Scientist: The target is a bacterial stress-response A/B barrel domain-containing protein. The site is mostly helical, with glycine-rich, acidic and hydrophobic patches and an arginine among them.

The target sequence is MVRHVVMWRLKEDAGGKGRKEYAAMLAGELEGLGGLIPGILSIQAGVDHGCPGEGFDLVLVSDFPDWDALEAYQLHPEHERVRALVAGAAASRAVVDYQIS

The starting nanobody is QVQLQESGGGSVQAGGSLRLSCVASGSISSIKSMDWYRQAPGKQRELVAGILSVGFTYYGDFVKGRFTISRDNAKNTVYLQMDSLKPEDTAVYYCAARIQLGKKDPRAYWGHGTQVTVSS

Predicted structure:
């Protein structure tokens, strides 16, 4: 079983849409992939509770049976859409992928 | 129910431009996003561009600034302006509308597609 963890810091100028409201919408899009893409064991997204500052704004934690399932997820057209949506709003991104069983 | 009608496809020489249109009808007040996808023969369908009801836009990686999505709210129409067209842009272009985002049953409605052909 493999775990895929991604964190994003959102752009300041996403502010025409409310930065926290936008982060919540993106979290919903990310979690929605669980109903659109087969092979995901679990998927959760969260908006940072803290105030604006030095931290990240949005996190994704997801689990897959193996590395091939993670790759298939990343190549899926529905993932491509959500990736493009988040990338348009993000100032930076950090990723950790690791085996947990 | 949402119905989508694409138009504006056709043939053009490399380096040329086309503008695609997608008109939505039916239960349009529930639409949360409209997207363009494309599919070439033997390839997987891929994102071209999308726009949220709140106005935020996003693009597939291959677009690299050549295409621009826009919306006319009064006409419930989304446009895809395609500039600097290349032969590899040849595909059927599909409009999609999504009536919800996130965890709930996110349903997409699709148009019939419009052919774009770019000759070298």
């Amino acid at each position: 079983m493999v775990r895929h963890v991604v964190m994003w810091r959102l752009k300041e100028d996403a502010g025409g849409k409310g930065r926290k409201e936008y982060a919540a919408m993106l979290a919903g899009e990310l979690e929605g992939l669980g109903g659109l893409i087969p092979g995901i064991l679990s998927i959760q997204a969260g908006v940072d509770h803290g105030c604006p500052g030095e931290g990240f704004d949005l996190v994704l934690v997801s689990d897959f049976p193996d590395w091939d399932a993670l790759e298939a997820y990343q190549l899926h057209p529905e993932h491509e859409r959500v990736r493009a949506l988040v990338a348009g709003a993000a100032a930076s991104r950090a990723v950790v992928d690791y085996q947990i069983s | 129910q949402v119905q989508l009608q694409e138009s504006g496809g056709g043939s053009v020489q490399a380096g040329g431009s086309l503008r695609l249109s997608c008109v939505a009808s039916g239960s349009i007040s529930s639409i949360k996003s409209m997207d363009w996808y494309r599919q070439a023969p033997g390839k997987q369908r891929e994102l071209v561009a999308g726009i949220l009801s709140v106005g935020f836009t996003y693009y597939g990686d291959f677009v690299k600034g050549r295409f621009t999505i826009s919306r006319d709210n009064a006409k419930n129409t989304v446009y895809l302006q395609m500039d600097s067209l290349k032969p590899e842009d040849t595909a059927v272009y599909y409009c999609a509308a999504r009536i919800q985002l996130g965890k709930k049953d996110p349903r997409a409605y699709w148009g019939h597609g419009t052919q774009v052909t770019v000759s070298s």

Colleague: Numbering is sequential along each chain, not by an antibody scheme. Every structure and outcome here is computed, not measured.

Scientist: Does mutating the binder's aspartate 35 to threonine, valine 54 to glutamine and tyrosine 58 to asparagine give a stronger binder?

Colleague: No, it is predicted far weaker, with no reliable pose. Originally, Asp35 forms a salt bridge and Tyr58 a hydrogen bond with the target's Arg81, while Val54 grazes its Lys17. Disturbing both arginine partners is a plausible cause.

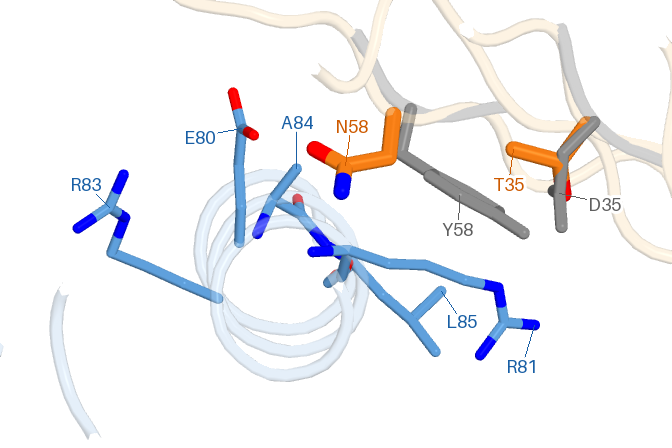
Tyrosine 58 to asparagine and aspartate 35 to threonine, overlaid on the starting pose near target Arg81, with old side chains gray, new ones orange and target residues blue. These views use one predicted model apiece and draw its polar contacts as dashes; the discussion ignores those that don't recur across predictions.

Scientist: Is proline 106 to valine, in CDR3, the better binder?

Colleague: Yes, predicted better, and it becomes the current lead. Proline rests on the target's Leu36; valine also reaches Gly32. Its small hydrophobic branch probably suits the surface left open by glycine's missing side chain.

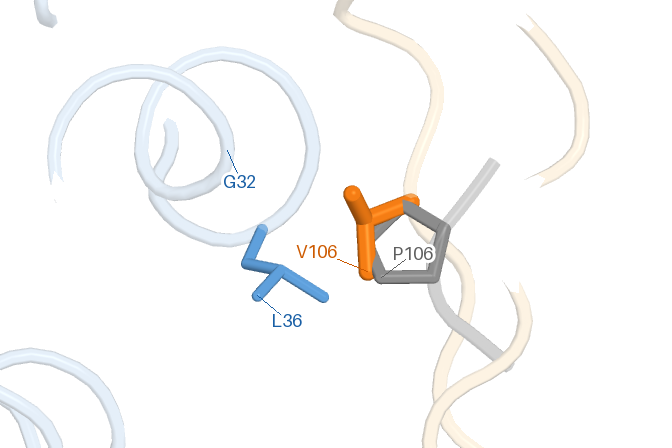
Proline 106 to valine beside target Gly32 and Leu36.

Scientist: Does binding improve with phenylalanine 56 to isoleucine, arginine 98 to tyrosine and glutamine 100 to arginine?

Colleague: Yes, predicted binding improves, and all three carry forward. In CDR2, Ile56 keeps the target's Tyr22, gains Met25 and gives up Gly15, Leu85 and Gly88. In CDR3, Arg98 pairs with the target's Glu78 but crowds the like-charged Arg81. Tyrosine hydrogen-bonds to Glu78 and lies against Leu36 and Arg81 without that repulsion. Arg100 adds a hydrogen bond to the target's Gly28 backbone. The credit cannot be divided.

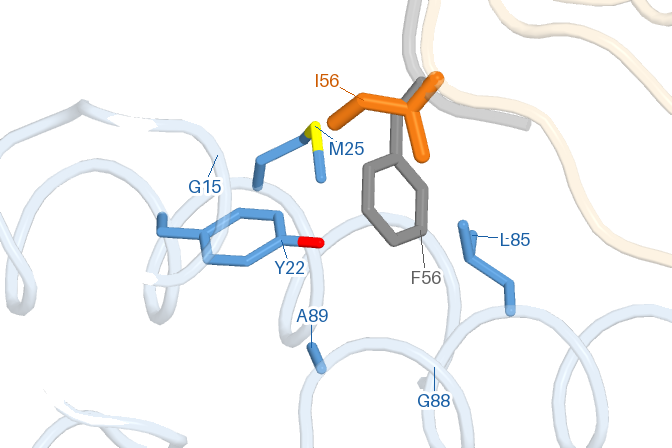
Phenylalanine 56 to isoleucine near target Tyr22, Met25 and Leu85.

Scientist: Is a variant with tyrosine 98 to arginine, lysine 103 to serine and lysine 104 to threonine stronger than the current lead?

Colleague: No, predicted far weaker, without a dependable pose. Besides replacing the tyrosine, it removes Lys103's salt bridge to the target's Glu31 and Lys104's hydrogen bond to the target's Ile43 backbone.

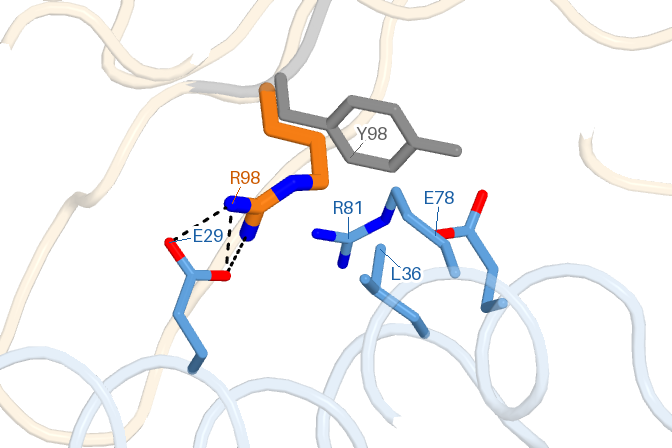
Tyrosine 98 to arginine near target Leu36, Glu78 and Arg81.

Scientist: Is tyrosine 98 to arginine with lysine 104 to threonine and aspartate 105 to asparagine better?

Colleague: No, predicted worse. Arg98 regains the salt bridge to the target's Glu78, but loses Leu36 and again sits near Arg81. Thr104 keeps the backbone hydrogen bond with the target's Gly35 but loses Ile43. Neither residue at 105 makes steady contact.

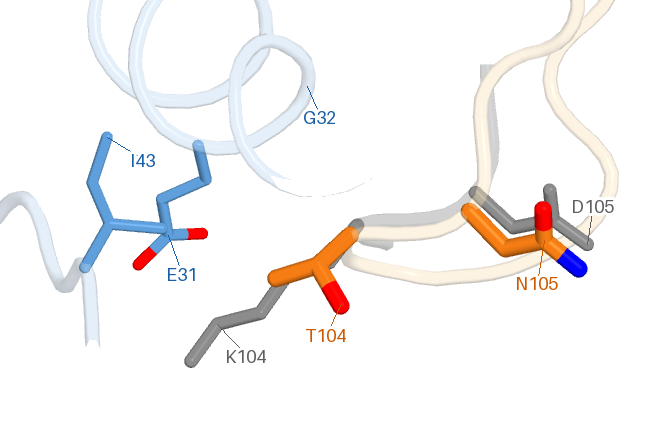
Lysine 104 to threonine and aspartate 105 to asparagine near target Glu31, Gly32 and Ile43.

Scientist: Does valine 106 to phenylalanine improve binding?

Colleague: No, predicted binding falls sharply, and no trustworthy pose emerges. The space valine fills against the target's Gly32 and Leu36 is probably too tight for an aromatic ring.

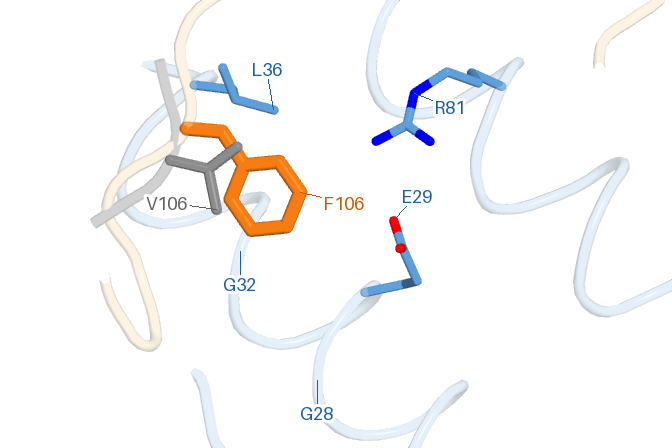
Valine 106 to phenylalanine near target Gly32 and Leu36.

Scientist: Do leucine 52 to valine, tyrosine 98 to aspartate and arginine 100 to alanine make a stronger binder?

Colleague: No, it is predicted far weaker, with its placement uncertain. Leu52 in CDR2 spans the target's Met25 and Leu85, which valine may not reach. Aspartate could repel the target's Glu78, and alanine cannot make arginine's hydrogen bond to Gly28.

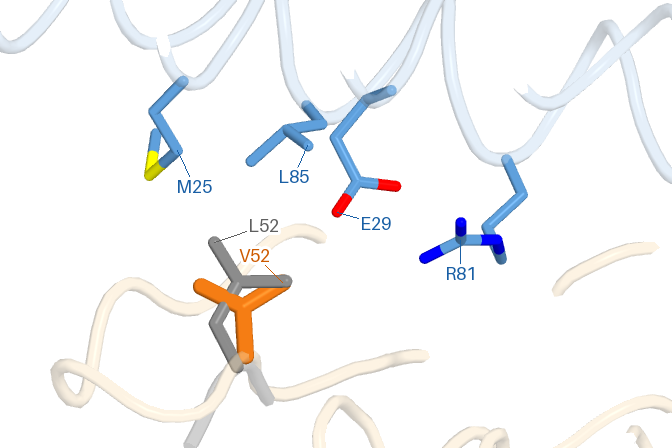
Leucine 52 to valine, overlaid on the lead's pose near target Met25 and Leu85.

Scientist: Is tyrosine 98 to arginine with just lysine 103 to serine better?

Colleague: No, predicted worse. Arg98 again pairs with the target's Glu78 at the price of nearing Arg81, which loses its hydrogen bond from the binder's Ser33. Ser103 only brushes the target, giving up the Glu31 salt bridge.

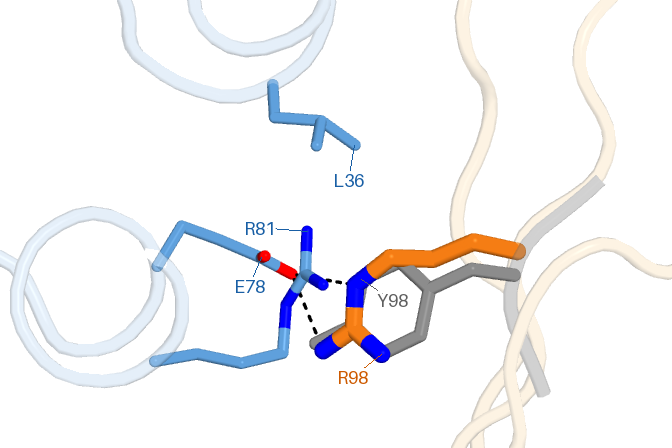
Tyrosine 98 to arginine beside target Leu36, Glu78 and Arg81.

Scientist: Does binding improve with arginine 100 to histidine and lysine 104 to threonine?

Colleague: Yes, it is predicted to improve, making this the current lead. His100 trades the target's Gly28 for packing on Glu29. Thr104 loses the target's Ile43 but keeps Glu31 and the Gly35 backbone bond, and adds Gly34. Lys103's salt bridge disappears too, so close fit may matter more than charge here. Threonine 104 also appears in the weaker variants, so it evidently depends on its company.

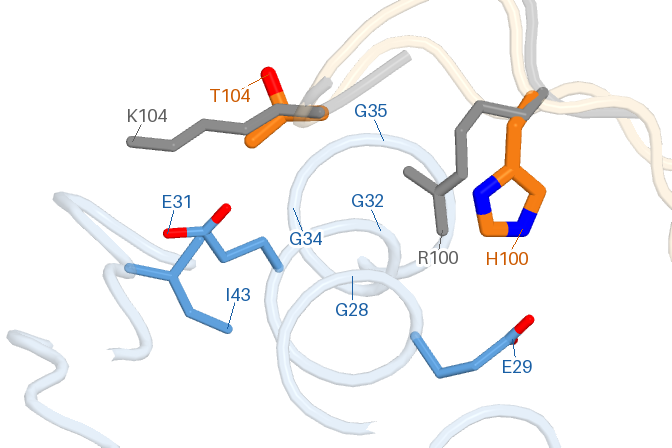
Arginine 100 to histidine and lysine 104 to threonine near target Glu29, Glu31, Gly34 and Gly35.

Scientist: Is the variant with serine 33 to arginine, tyrosine 58 to phenylalanine and tyrosine 98 to asparagine stronger?

Colleague: No, predicted far weaker, with no convincing pose. All three original residues touch the target's Arg81. The mutations remove two hydroxyls that bond to it and a ring that lies against it, and add a potentially repulsive charge.

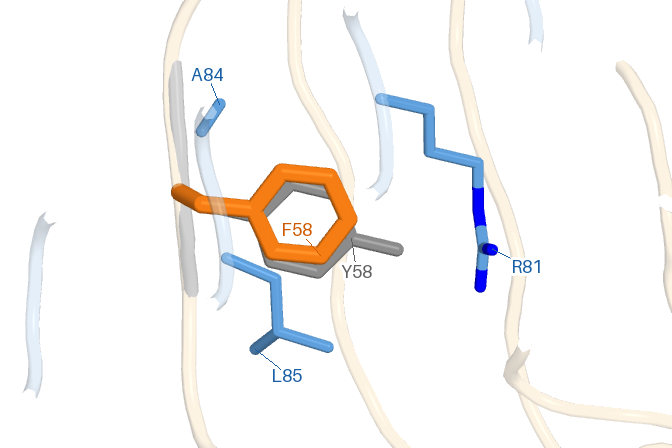
Tyrosine 58 to phenylalanine, overlaid on the lead's pose near target Arg81, Ala84 and Leu85.

Scientist: Is valine 54 to serine with tyrosine 98 to arginine the better binder?

Colleague: No, predicted worse. Position 54 loses only a glancing touch on the target's Met25. Arg98 pairs with Glu78, but the target's Arg81 loses the binder's Ser33, Asp35 and Tyr37 interactions. That suggests arginine unsettles this network, though it is never changed alone.

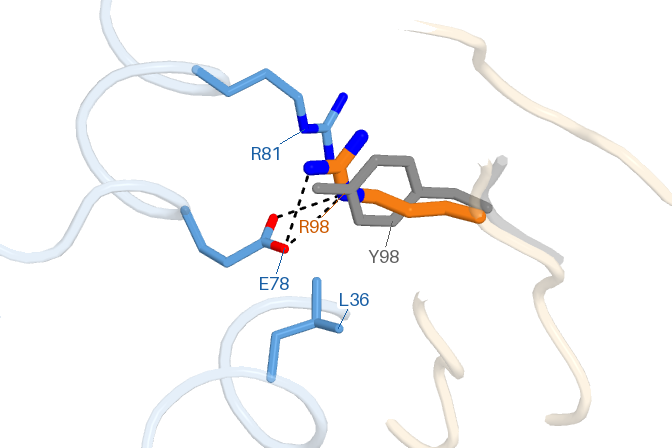
Tyrosine 98 to arginine with target Leu36, Glu78 and Arg81.

Scientist: Do tyrosine 98 to arginine and histidine 100 to phenylalanine improve binding?

Colleague: No, predicted binding declines steeply, and the nanobody docks differently. Arg98 now pairs with the target's Glu80, while Phe100 leaves Glu29 for Glu71, Gln74 and Leu75. These contacts apparently cannot replace the old ones.

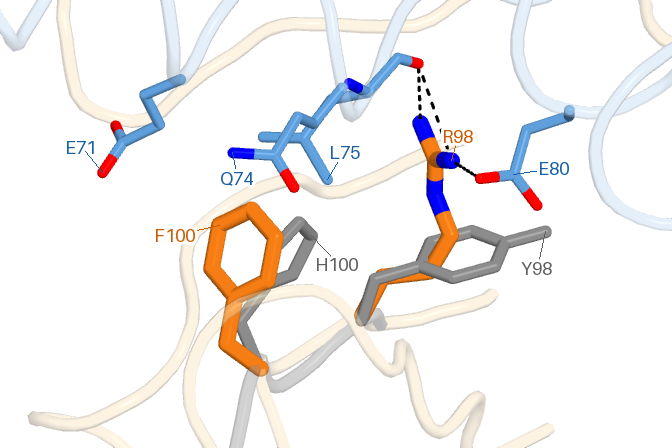
Tyrosine 98 to arginine and histidine 100 to phenylalanine near target Glu71, Gln74, Leu75 and Glu80, with the old binder overlaid on the new pose.

Scientist: Is lysine 103 to arginine stronger?

Colleague: No, predicted far weaker. Arginine gains a salt bridge to the target's Glu31, while the backbone hydrogen bond with Gly32 goes. The loop may sit less well, but the contacts hardly explain so large a drop.

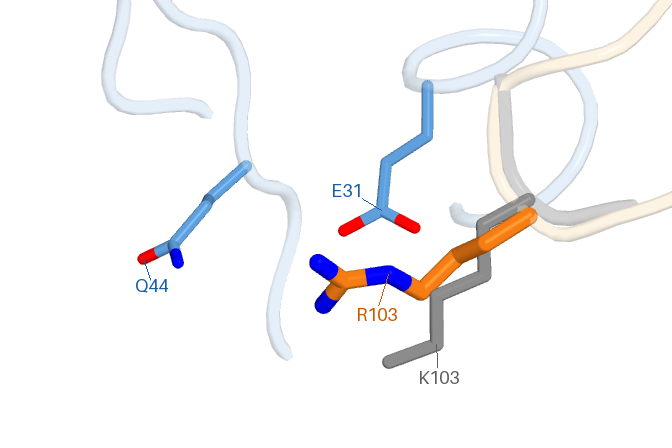
Lysine 103 to arginine near target Glu31 and Gln44.

Scientist: Is tyrosine 58 to phenylalanine with tyrosine 59 to valine better?

Colleague: No, predicted far worse. Phe58 still covers the target's Arg81, Ala84 and Leu85 but cannot hydrogen-bond to the arginine. Position 59 loses a faint touch on Ala84, and the binder's Gln44, Leu47 and Ile56 each lose a contact. The hydroxyl probably matters, though Val59 may contribute.

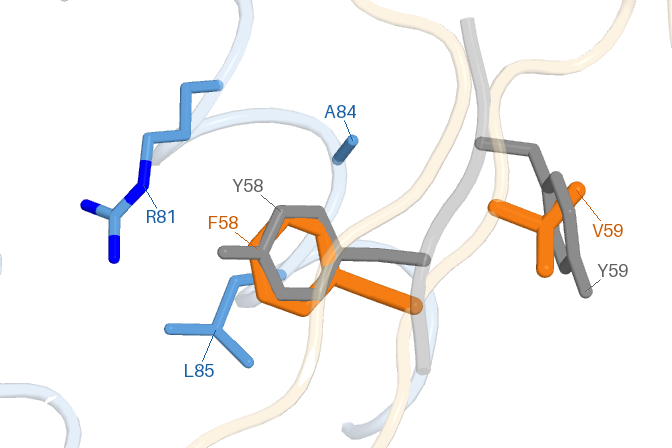
Tyrosine 58 to phenylalanine and tyrosine 59 to valine near target Arg81, Ala84 and Leu85.

Scientist: Does aspartate 35 to glutamate, in CDR1, improve binding?

Colleague: No, predicted binding drops heavily, leaving no reliable pose. The charge is unchanged, so the salt bridge to the target's Arg81 seems to need aspartate's shorter reach.

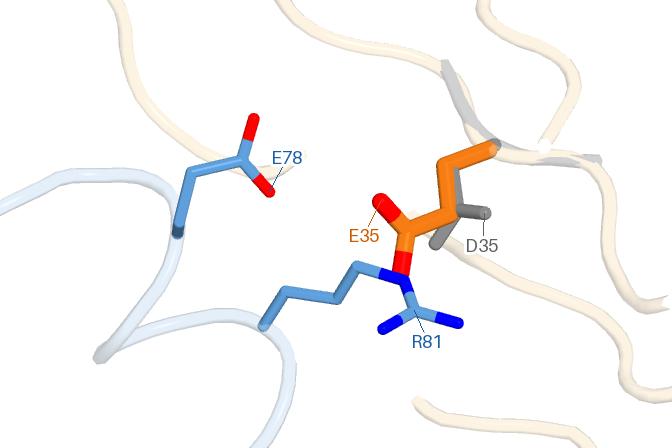
Aspartate 35 to glutamate, overlaid on the lead's pose near target Glu78 and Arg81.

Scientist: Do tyrosine 58 to arginine and tyrosine 59 to methionine make it stronger?

Colleague: No, predicted far weaker, and the docking is uncertain. Tyr59 contributes little contact, but replacing Tyr58 likely sets a positive charge against the target's Arg81 and removes the ring covering Ala84 and Leu85.

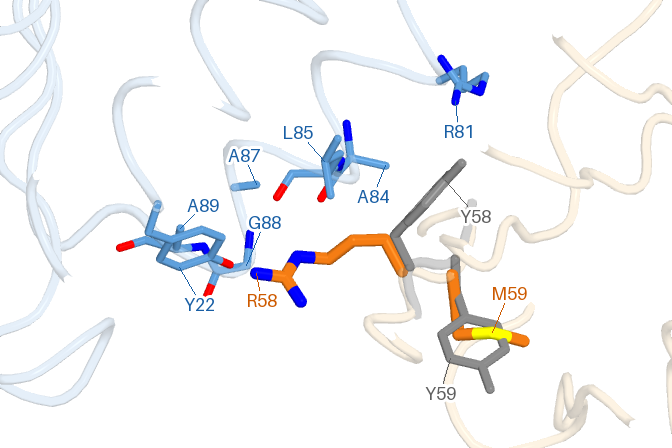
Tyrosine 58 to arginine and tyrosine 59 to methionine, overlaid on the lead's pose near target Arg81, Ala84 and Leu85.

Scientist: Is serine 33 to threonine with aspartate 35 to tyrosine better?

Colleague: No, predicted far worse, without a credible pose. Both original residues hold the target's Arg81. Threonine keeps a hydroxyl, but tyrosine removes the countercharge and probably crowds the site.

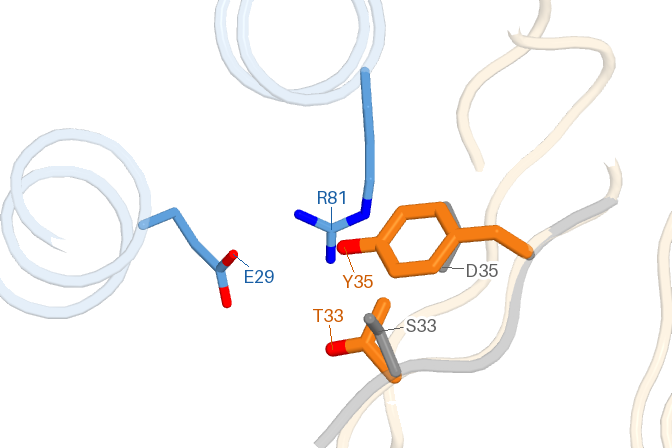
Serine 33 to threonine and aspartate 35 to tyrosine, overlaid on the lead's pose near target Glu29 and Arg81.

Scientist: Does binding improve with aspartate 35 to lysine, tyrosine 58 to aspartate and tyrosine 59 to glycine?

Colleague: No, predicted binding declines greatly, with no settled pose. Lysine reverses the charge facing the target's Arg81. Aspartate at 58 apparently cannot compensate, and it sacrifices the ring's packing, while glycine may loosen the strand.

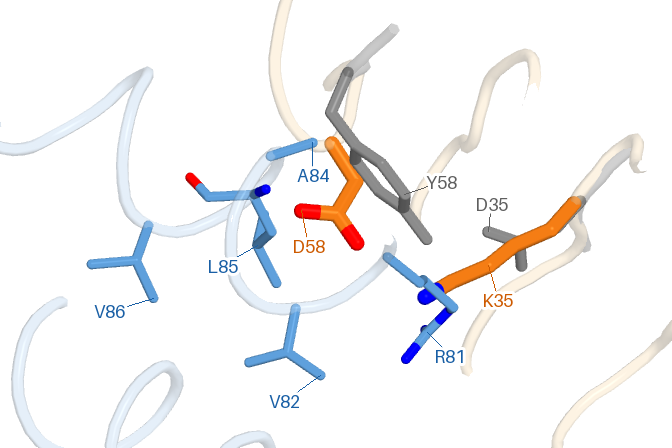
Aspartate 35 to lysine and tyrosine 58 to aspartate, overlaid on the lead's pose near target Arg81, Ala84 and Leu85.

Scientist: Which design is best overall?

Colleague: The current lead, carrying Ile56, Tyr98, His100, Thr104 and Val106. It is predicted to bind far better than the start, with a confidently modelled interface.

Its sequence is QVQLQESGGGSVQAGGSLRLSCVASGSISSIKSMDWYRQAPGKQRELVAGILSVGITYYGDFVKGRFTISRDNAKNTVYLQMDSLKPEDTAVYYCAAYIHLGKTDVRAYWGHGTQVTVSS

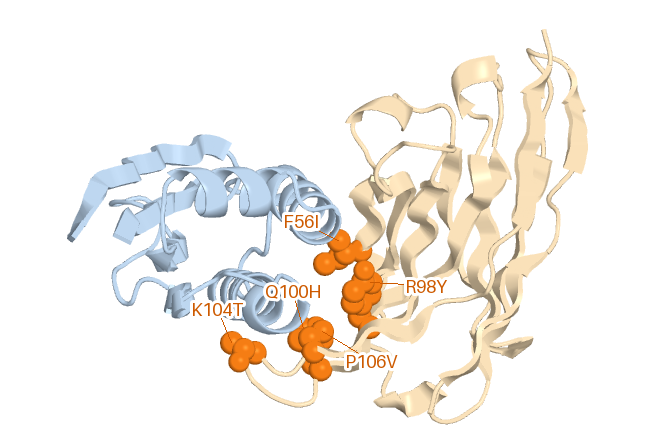
The final complex, with the target pale blue, the binder pale orange and side chains that differ from the start as orange spheres.

Scientist: What does this target want from a binder?

Colleague: The predictions favor surrounding its Arg81 with a short acid at binder position 35, a small hydroxyl at 33, and tyrosines at 58 and 98, the latter also bonding to the target's Glu78. Aliphatic Leu52 and Ile56 cover the target's Tyr22, Met25 and Leu85 patch. The binder's framework residues Tyr37, Gln44, Arg45, Leu47 and Asp61 support the target stretch from Leu75 to Arg83.

Along the target's glycine-rich helix, the predictions favor close fit: His100, Thr104, a compact Val106, and backbone hydrogen bonds from binder positions 103 and 104. They argue against positive charge near the target's Arg81, a longer side chain at binder position 35, a ring at 106, and arginine at 103, even with its added salt bridge.